Redesigning a minibinder for an SCP orthologue domain-containing protein from Actinomycetes

The target is a bacterial SCP orthologue domain-containing protein from Actinomycetes, with this sequence: MSNRRRIKVEAGRRALNDWRATDAPDRTTLATAVRYSLEELATRAPGNTVEVRVPPFGVTQCIAGPTHTRGTPPNVVETDADTWLALVTGALTWAQAVDAARVSATGTRSDLGEHLPLWP

The starting minibinder is: MSRRIRRLIRIMFRLERLARRVYRFDRKTLIRHMLIAQSVYRQLKREGAPEEVVERADRVYVRFVYRAADLYDQ

Predicted complex (target, then binder):
Amino acid sequence: MSNRRRIKVEAGRRALNDWRATDAPDRTTLATAVRYSLEELATRAPGNTVEVRVPPFGVTQCIAGPTHTRGTPPNVVETDADTWLALVTGALTWAQAVDAARVSATGTRSDLGEHLPLWP
Amino acid sequence: MSRRIRRLIRIMFRLERLARRVYRFDRKTLIRHMLIAQSVYRQLKREGAPEEVVERADRVYVRFVYRAADLYDQ
């Protein structure tokens, strides 16, 4: 999967700004912003302990620690694009997203609170 | 095993067969299958299906997620 750095900073920041400024951003803007932010998370916290899914736009693995062992629950975070982008920009806190059931976090190591936001 | 779980498993196996051909779907159809697979996985988990079944449904769902993400990665 695409764990390497592929979205240029300029394009990623533009997509994030467009997402903030637009009530209904198009799918290209959402895809670029999601993929850019997932790449950033994986760069800041490299590893294979947690899988973060923002379907249909992107998925990454991140955070150092034990790799999922067969027969144990995987560490998975899943959310929609608007929730994810709100989390990475600080418009929504991790605690708020969990309390509002806007994120699905399963597994004992699936708390992303210390890694978010990426860009307050 | 409940009647509802058995129905969900039948749908899961249908989706698993479709997942062997993920590269054949256009984006709209792929996302539709992905959303159905997500729903099946979540319902099996919510209904307390055996762990093996939930894990299999997750693997089917994730194949659609990764393929959908690949289409945006171009």
């Amino acid at each position: 999967m695409s764990n390497r750095r592929r979205i240029k900073v300029e394009a990623g920041r533009r997509a994030l700004n467009d997402w903030r400024a637009t009530d209904a951003p198009d799918r290209t803007t959402l895809a670029t912003a999601v993929r850019y932010s997932l790449e950033e998370l994986a760069t800041r916290a490299p590893g294979n302990t947690v899988e973060v899914r923002v379907p249909p736009f992107g998925v990454t693995q991140c955070i150092a620690g034990p790799t999922h062992t067969r027969g144990t629950p995987p560490n998975v975070v899943e959310t929609d694009a608007d929730t994810w982008l709100a989390l990475v920009t600080g418009a929504l806190t991790w605690a708020q997203a969990v309390d509002a059931a806007r994120v699905s976090a399963t597994g004992t190591r699936s708390d992303l609170g210390e890694h978010l936001p990426l860009w307050p | 095993m409940s009647r509802r779980i058995r129905r969900l498993i039948r749908i899961m196996f249908r989706l698993e067969r479709l997942a062997r051909r993920v590269y054949r779907f256009d984006r709209k159809t792929l996302i539709r299958h992905m959303l159905i697979a997500q729903s099946v996985y979540r319902q099996l988990k919510r209904e307390g299906a055996p762990e093996e079944v939930v894990e299999r449904a997750d693997r089917v769902y994730v194949r659609f997620v990764y393929r959908a993400a690949d289409l945006y990665d171009q």

Every structure and change in binding described here comes from computation, not from experiment.

The first mutant puts leucine in place of the binder's Gln38 and methionine in place of its Tyr61. Both old residues hydrogen-bond to the target's Glu78, and the tyrosine also rests against it. The pair is predicted to weaken binding sharply, leaving no reliable pose. Neither new side chain can donate a hydrogen bond to a carboxylate, which may be the reason. The starting design remains the incumbent, the best so far.

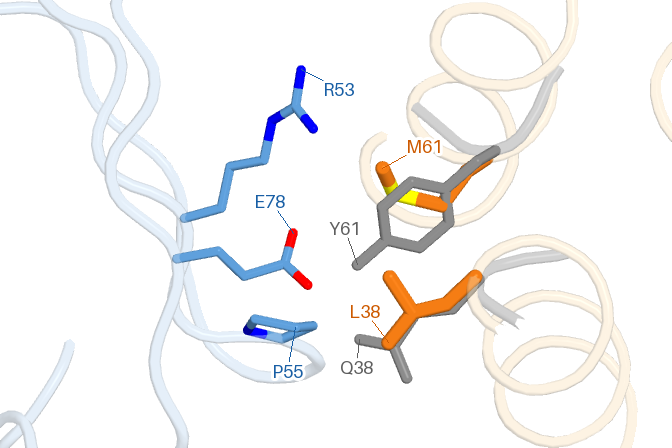
Leucine for Gln38 and methionine for Tyr61, laid onto the earlier pose, with old side chains gray, new ones orange and the target's Arg53, Pro55 and Glu78 blue. Throughout, dashed lines are the polar contacts of just the one model drawn; a bond that most other predictions lack is treated as absent in the text.

Next, leucine replaces Asp58 and tyrosine replaces Asp73, both on the binder's third helix. Asp58 forms a salt bridge with the target's Arg53, and Asp73 with its Arg6 and Arg35. This mutant is far inferior by the score and cannot be placed with confidence. Removing two acids that face arginines is a plausible cause, though their separate costs are unknown.

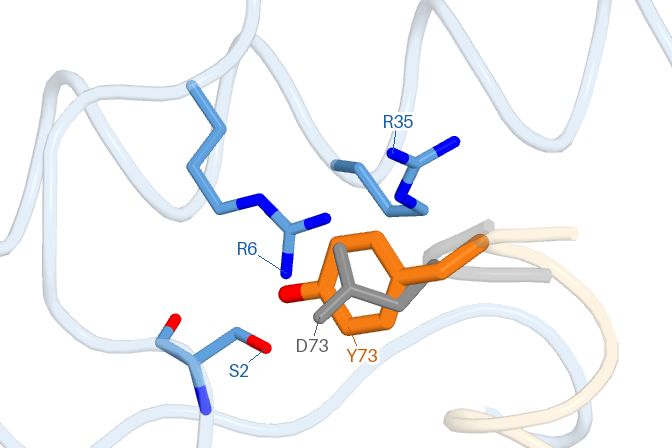
Tyrosine for Asp73, laid onto the earlier pose near the target's Ser2, Arg6 and Arg35.

Phenylalanine in place of Tyr66 removes only a hydroxyl. The tyrosine lies against the target's Met1 and Val59 and hydrogen-bonds to its Glu51. The replacement is predicted to destabilize the complex, and the pose becomes uncertain. Since the ring is retained, the hydroxyl seems to matter.

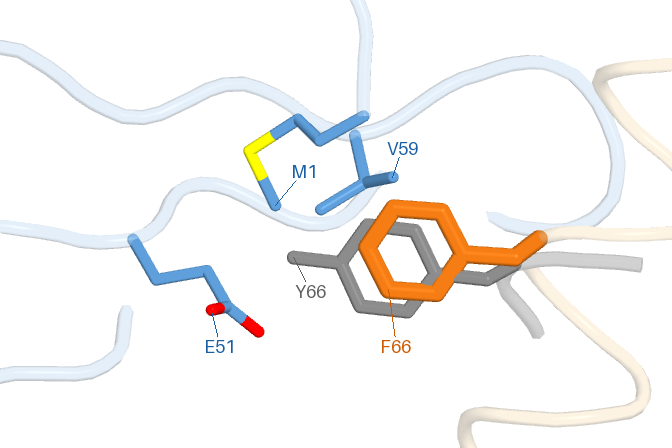
Phenylalanine for Tyr66, with the target's Met1, Glu51 and Val59.

Methionine then takes the place of Val62, a third-helix residue that only grazes the target's Arg53. Binding is predicted to strengthen greatly, and this mutant becomes the incumbent. Met62 settles against both Arg53 and Val59 on the target's strands. Its long, flexible side chain probably fills a space that valine is too short to reach.

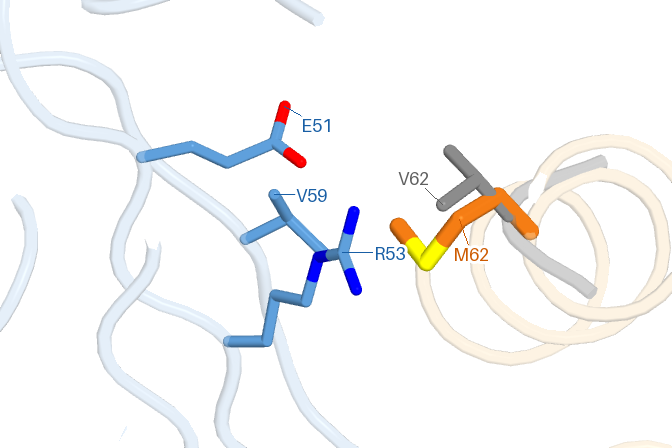
Methionine for Val62, with the target's Glu51, Arg53 and Val59.

Glutamine in place of Glu55 comes with serine in place of Val65. The glutamate leans on the target's Thr72, and the valine on its Pro55. By the score, the mutant is much inferior to the incumbent. Gln55 still reaches Thr72, but Ser65 hardly meets Pro55, and the binder's Ala68 and Ala69 lose their contact and backbone hydrogen bond, respectively, with the target's Pro56. A small polar residue may support this proline loop poorly, although the lost charge at 55 could contribute.

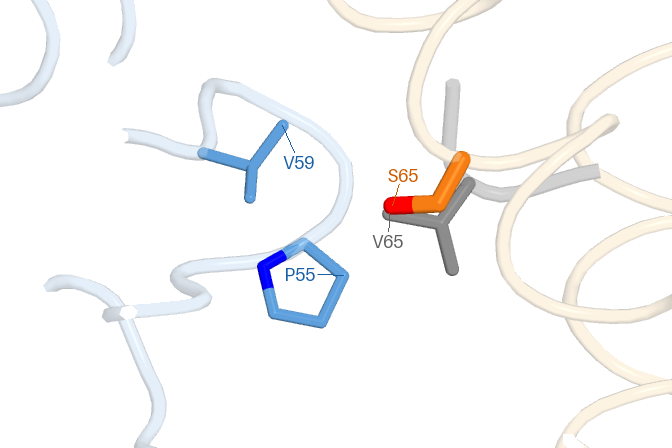
Serine for Val65, with the target's Pro55 and Val59.

Near the binder's C-terminus, leucine replaces Tyr72, whose ring sits against the target's Ala31, Pro56 and Phe57. The model predicts a large weakening of binding. Leu72 keeps Pro56 and Phe57, touches Arg27 and makes a backbone hydrogen bond with Arg35, but it misses Ala31, and the binder's Ala68 comes away from Pro56. A broad ring appears to fit better between the target's helix and loop.

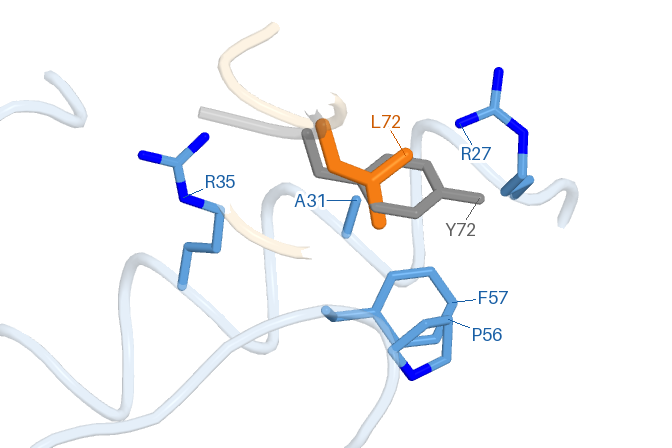
Leucine for Tyr72, with the target's Arg27, Ala31, Arg35, Pro56 and Phe57.

Another mutant has histidine in place of Asp58 and methionine in place of Tyr61, the partners of the target's Arg53 and Glu78 respectively. It is predicted to destabilize the complex severely, and no dependable pose emerges. Histidine lacks the negative charge and methionine the hydroxyl, so either loss could be responsible.

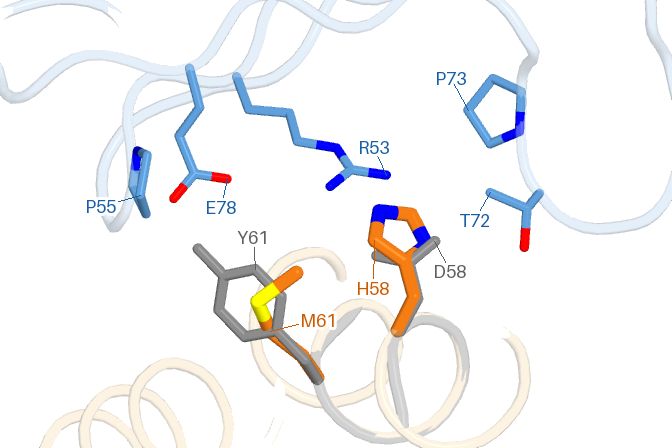
Histidine for Asp58 and methionine for Tyr61, laid onto the earlier pose with the target's Arg53, Pro55, Thr72, Pro73 and Glu78.

Alanine replaces Glu55, which touches the target's Thr72, while phenylalanine replaces Ala68, which touches its Pro56. The result is far inferior by the score, with no trustworthy placement. A bulky ring may not fit where alanine sits close to the loop, but the shortened residue at 55 cannot be ruled out.

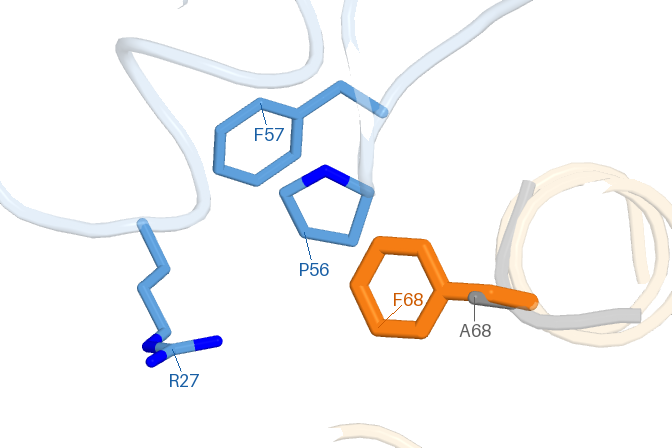
Phenylalanine for Ala68, laid onto the earlier pose near the target's Arg27, Pro56 and Phe57.

On the binder's second helix, arginine goes in place of Ile36, which has no lasting contact with the target. Predicted binding is essentially unchanged, so the incumbent stays. Arg36 finds no steady partner either, which presumably explains why such a different side chain matters so little.

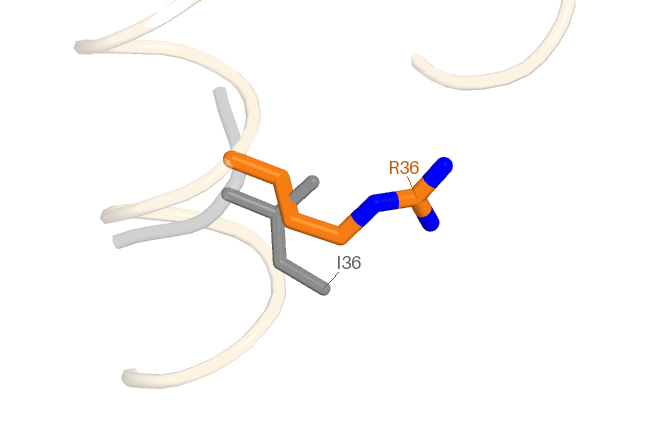
Arginine for Ile36, with no target residue near enough to draw.

Tryptophan in place of Arg42, on the same helix, alters a residue that forms a salt bridge with the target's Glu78. The mutant is about level with the incumbent by the score and is not kept. Trp42 hydrogen-bonds to Glu78 and spreads over the target's Val76, Glu78, Ser104, Ala105 and Thr106. The binder's Gln38 and Lys45 now press on Glu78 and Thr106 respectively, while its Tyr66 loses the bond to Glu51. The added packing may simply offset what is given up.

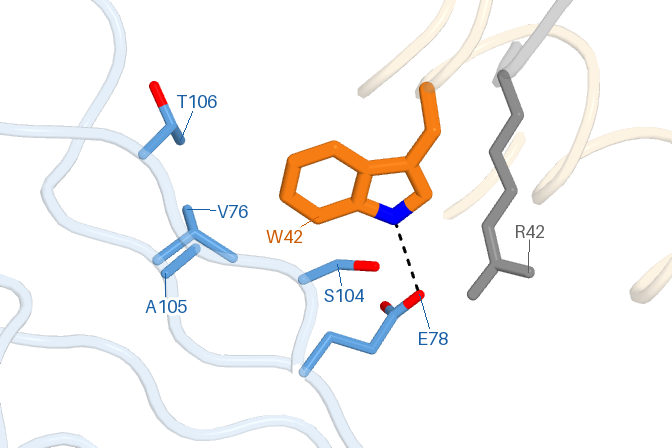
Tryptophan for Arg42, with the target's Val76, Glu78, Ser104, Ala105 and Thr106.

Leucine in place of Arg42 and asparagine in place of Tyr61 change two of the binder's links to the target's Glu78, a salt bridge and a hydrogen bond. Together they are predicted to weaken binding greatly, and the model finds no convincing pose. Leucine cannot donate a hydrogen bond and asparagine is much shorter than tyrosine, so Glu78 may be left short of partners.

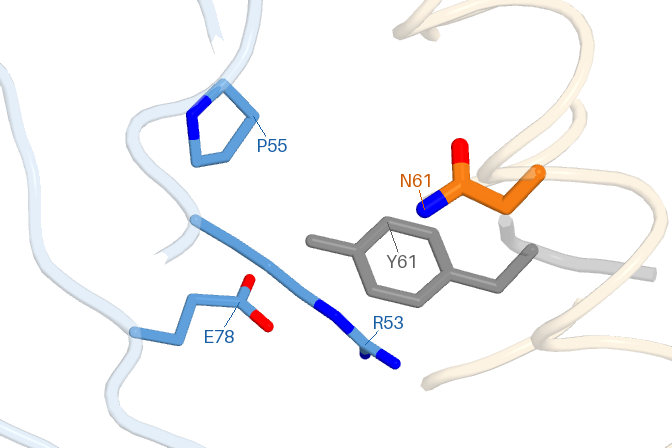
Asparagine for Tyr61, with the target's Arg53, Pro55 and Glu78.

Leucine now stands in for Tyr66, which touches the target's Met1 and Val59 and bonds to its Glu51. This mutant is inferior by the score. Leu66 retains only the Val59 contact. Like phenylalanine, it lacks a polar tip, though the Glu51 bond may not be the whole explanation, since the Trp42 mutant loses it at no net cost.

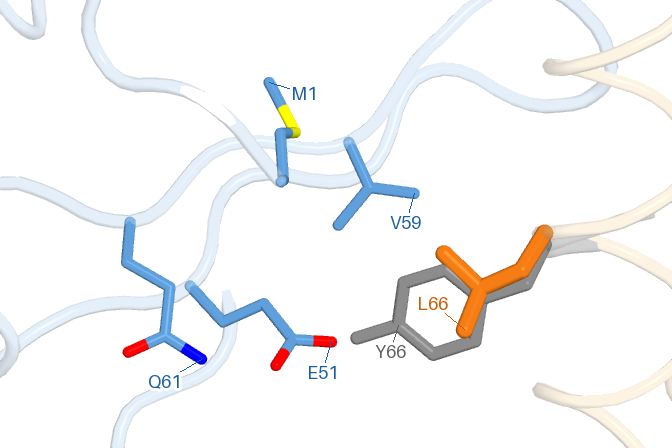
Leucine for Tyr66, with the target's Met1, Glu51, Val59 and Gln61.

Glutamine in place of Tyr61 is the sole replacement in the next mutant, at a position that both rests on and hydrogen-bonds to the target's Glu78. A large destabilization of the complex is predicted, without a credible pose. Glutamine can donate hydrogen bonds, so polarity alone seems insufficient, and tyrosine's reach and rigid ring probably count too. Losing this tyrosine could also account for the earlier pairs that replace it.

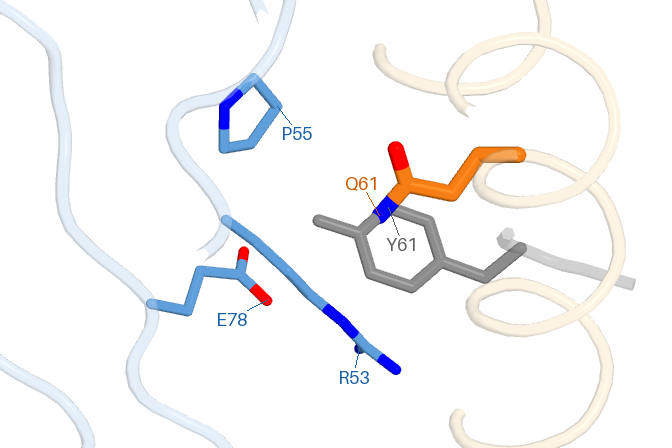
Glutamine for Tyr61, with the target's Arg53, Pro55 and Glu78.

Tyrosine in place of Leu35 is combined with tryptophan in place of Arg42. The leucine makes no consistent target contact, while the arginine pairs with the target's Glu78. The combination is predicted to strengthen binding, and both replacements enter the incumbent. Trp42 brings the same gains and losses as before, including the packing of the binder's Lys45, and Tyr35 just brushes the target's Pro55 and Pro56. Because tryptophan alone is neutral, Tyr35 seems to tip the balance, at least alongside it, though such light contacts hardly explain why.

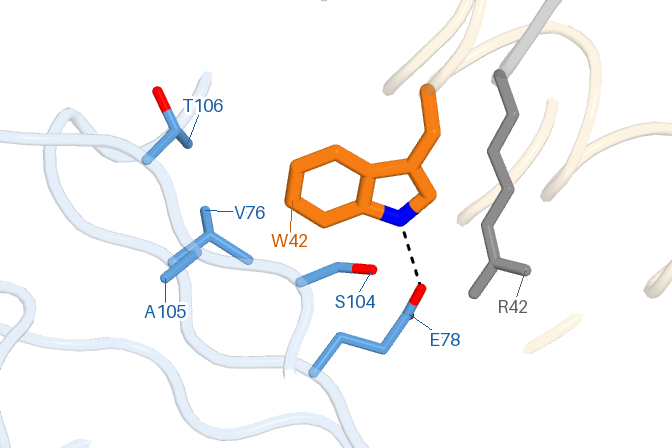
Tryptophan for Arg42 in the double mutant, with the target's Val76, Glu78, Ser104, Ala105 and Thr106.

Aspartate then replaces Lys45, a second-helix residue that lies along the target's Thr106 and hydrogen-bonds to it. Against the new incumbent, the mutant is far inferior by the score, and its pose is unresolved. Aspartate is much shorter and oppositely charged, so it probably cannot reproduce either contact.

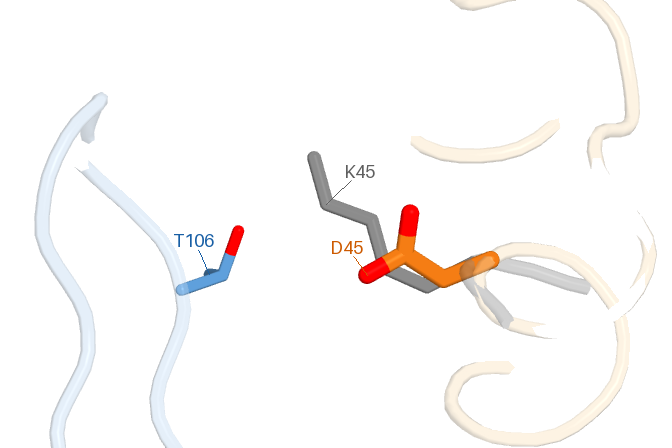
Aspartate for Lys45, laid onto the earlier pose beside the target's Thr106.

Glutamate in place of Tyr41 accompanies phenylalanine in place of Tyr61. Tyr41 skims the target's Arg53, Val76 and Thr106, and Tyr61 holds its Glu78. These replacements are predicted to weaken binding. The binder adopts a different pose, with Glu41 forming a salt bridge to the target's Arg4 and Phe61 lying on its Val59. Losing the hydroxyl at 61 may loosen the original arrangement, or the new acid may favor another.

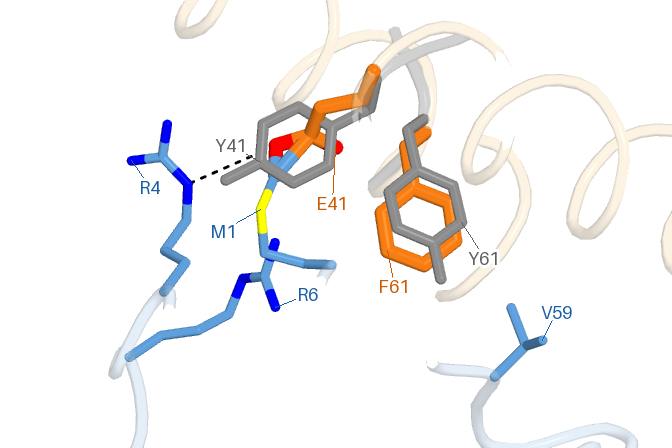
Phenylalanine for Tyr61 and glutamate for Tyr41, with the old binder laid onto the new pose near the target's Met1, Arg4, Arg6 and Val59.

Leucine replaces Val65 and alanine replaces Asp73. In the incumbent, the valine makes only a glancing contact with the target's Val59, while the aspartate pairs with its Arg6 and rests on its Arg35. The mutant is predicted to stabilize the complex and takes over as incumbent with both replacements. Leu65 nestles among the target's Arg53, Pro55, Pro56 and Val59, and Ala73 keeps only the Arg35 contact. The binder's Ala68 leaves Pro56, and its Tyr72 loses a backbone hydrogen bond to Arg35. Fuller hydrophobic packing at 65 may outweigh these losses, but neither replacement is tested alone.

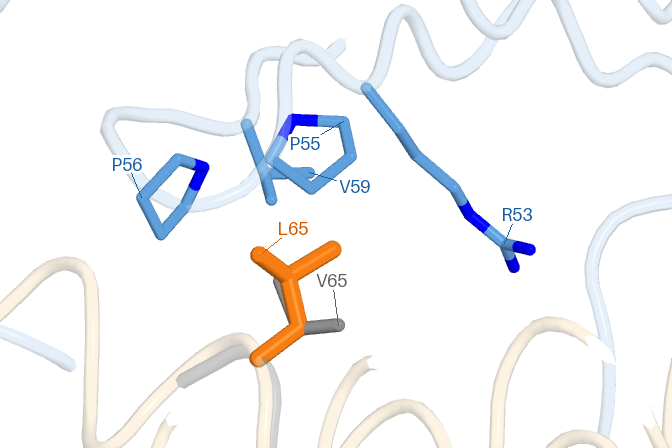
Leucine for Val65, with the target's Arg53, Pro55, Pro56 and Val59.

Arginine goes in place of Ile11, a first-helix residue with no steady target contact, and isoleucine in place of Ala69, whose backbone hydrogen-bonds to that of the target's Pro56. Predicted binding stays about the same, and neither is kept. Arg11 also finds no partner. Ile69 trades the backbone bond for contacts with the target's Phe57, Gly58 and Val59, while the binder's Tyr66, Tyr72 and Ala73 lose their packing on Val59, Ala31 and Arg35 respectively. The extra bulk seems to gain about as much as it displaces.

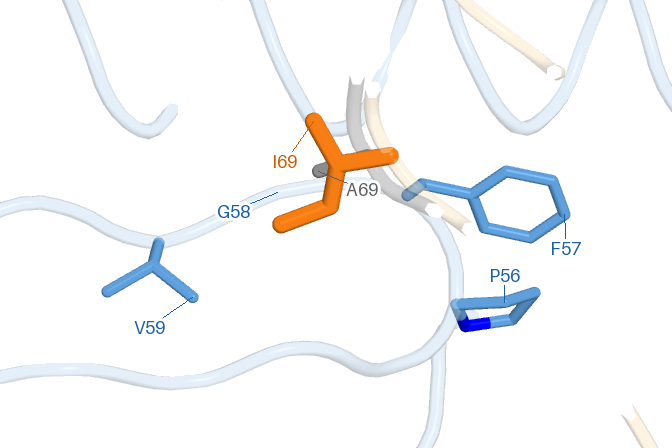
Isoleucine for Ala69, with the target's Pro56, Phe57, Gly58 and Val59.

Asparagine takes the place of Lys45, the residue bonded to and lying against the target's Thr106. The complex is predicted to be strongly destabilized, and no firm pose is found. Neutral asparagine fares badly just as aspartate does, which suggests a need for lysine's length, its positive charge or both.

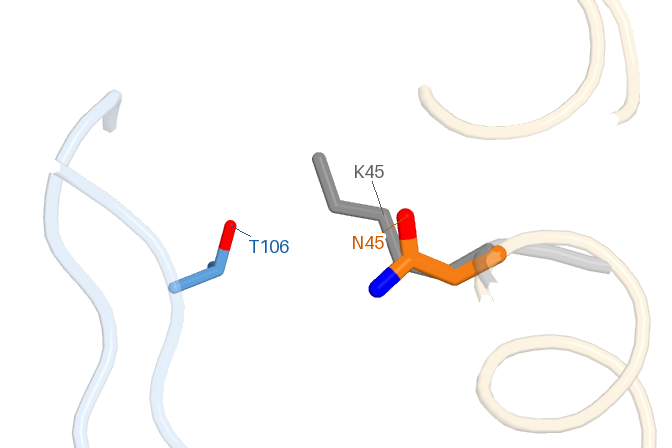
Asparagine for Lys45, laid onto the earlier pose beside the target's Thr106.

The best design overall carries Tyr35, Trp42, Met62, Leu65 and Ala73. It is far superior to the start by the score, and its interface is predicted with confidence. Its sequence is: MSRRIRRLIRIMFRLERLARRVYRFDRKTLIRHMYIAQSVYWQLKREGAPEEVVERADRVYMRFLYRAADLYAQ

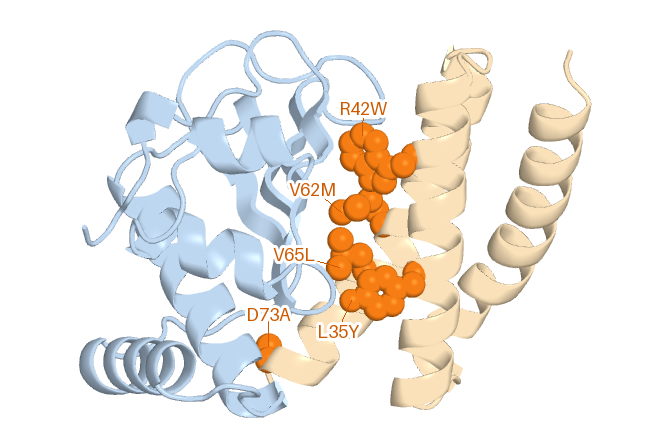
The final complex, with the target pale blue, the binder pale orange and side chains that differ from the start as orange spheres.

For this target, the predictions favor longer hydrophobic side chains on the binder's third helix, facing the target's Arg53, Pro55, Pro56 and Val59. Methionine at 62 is the clearest gain, and leucine at 65 is a likely one. The binder's Ile31 and Met34 also cover the proline loop, with tyrosine at 35 a probable help. Tyrosine is preferred at 66, beside the target's Glu51 and Val59, and at 72, against its Ala31, Pro56 and Phe57.

Around the target's Glu78, the predictions favor hydrogen-bond donors: tyrosine at binder position 61, arginine or tryptophan at 42 and, less certainly, glutamine at 38. Lysine at 45 suits the target's Thr106. Aspartate at 58 is worth keeping opposite Arg53, although it is never changed alone, whereas the acid at 73 appears dispensable alongside Leu65.

The predictions argue against replacing the tyrosines at 61, 66 and 72 or shortening Lys45 and, more tentatively, against a small polar residue at 65 or a bulky one at 68. Added bulk at 69 and arginines away from the interface, at 11 and 36, bring no predicted benefit.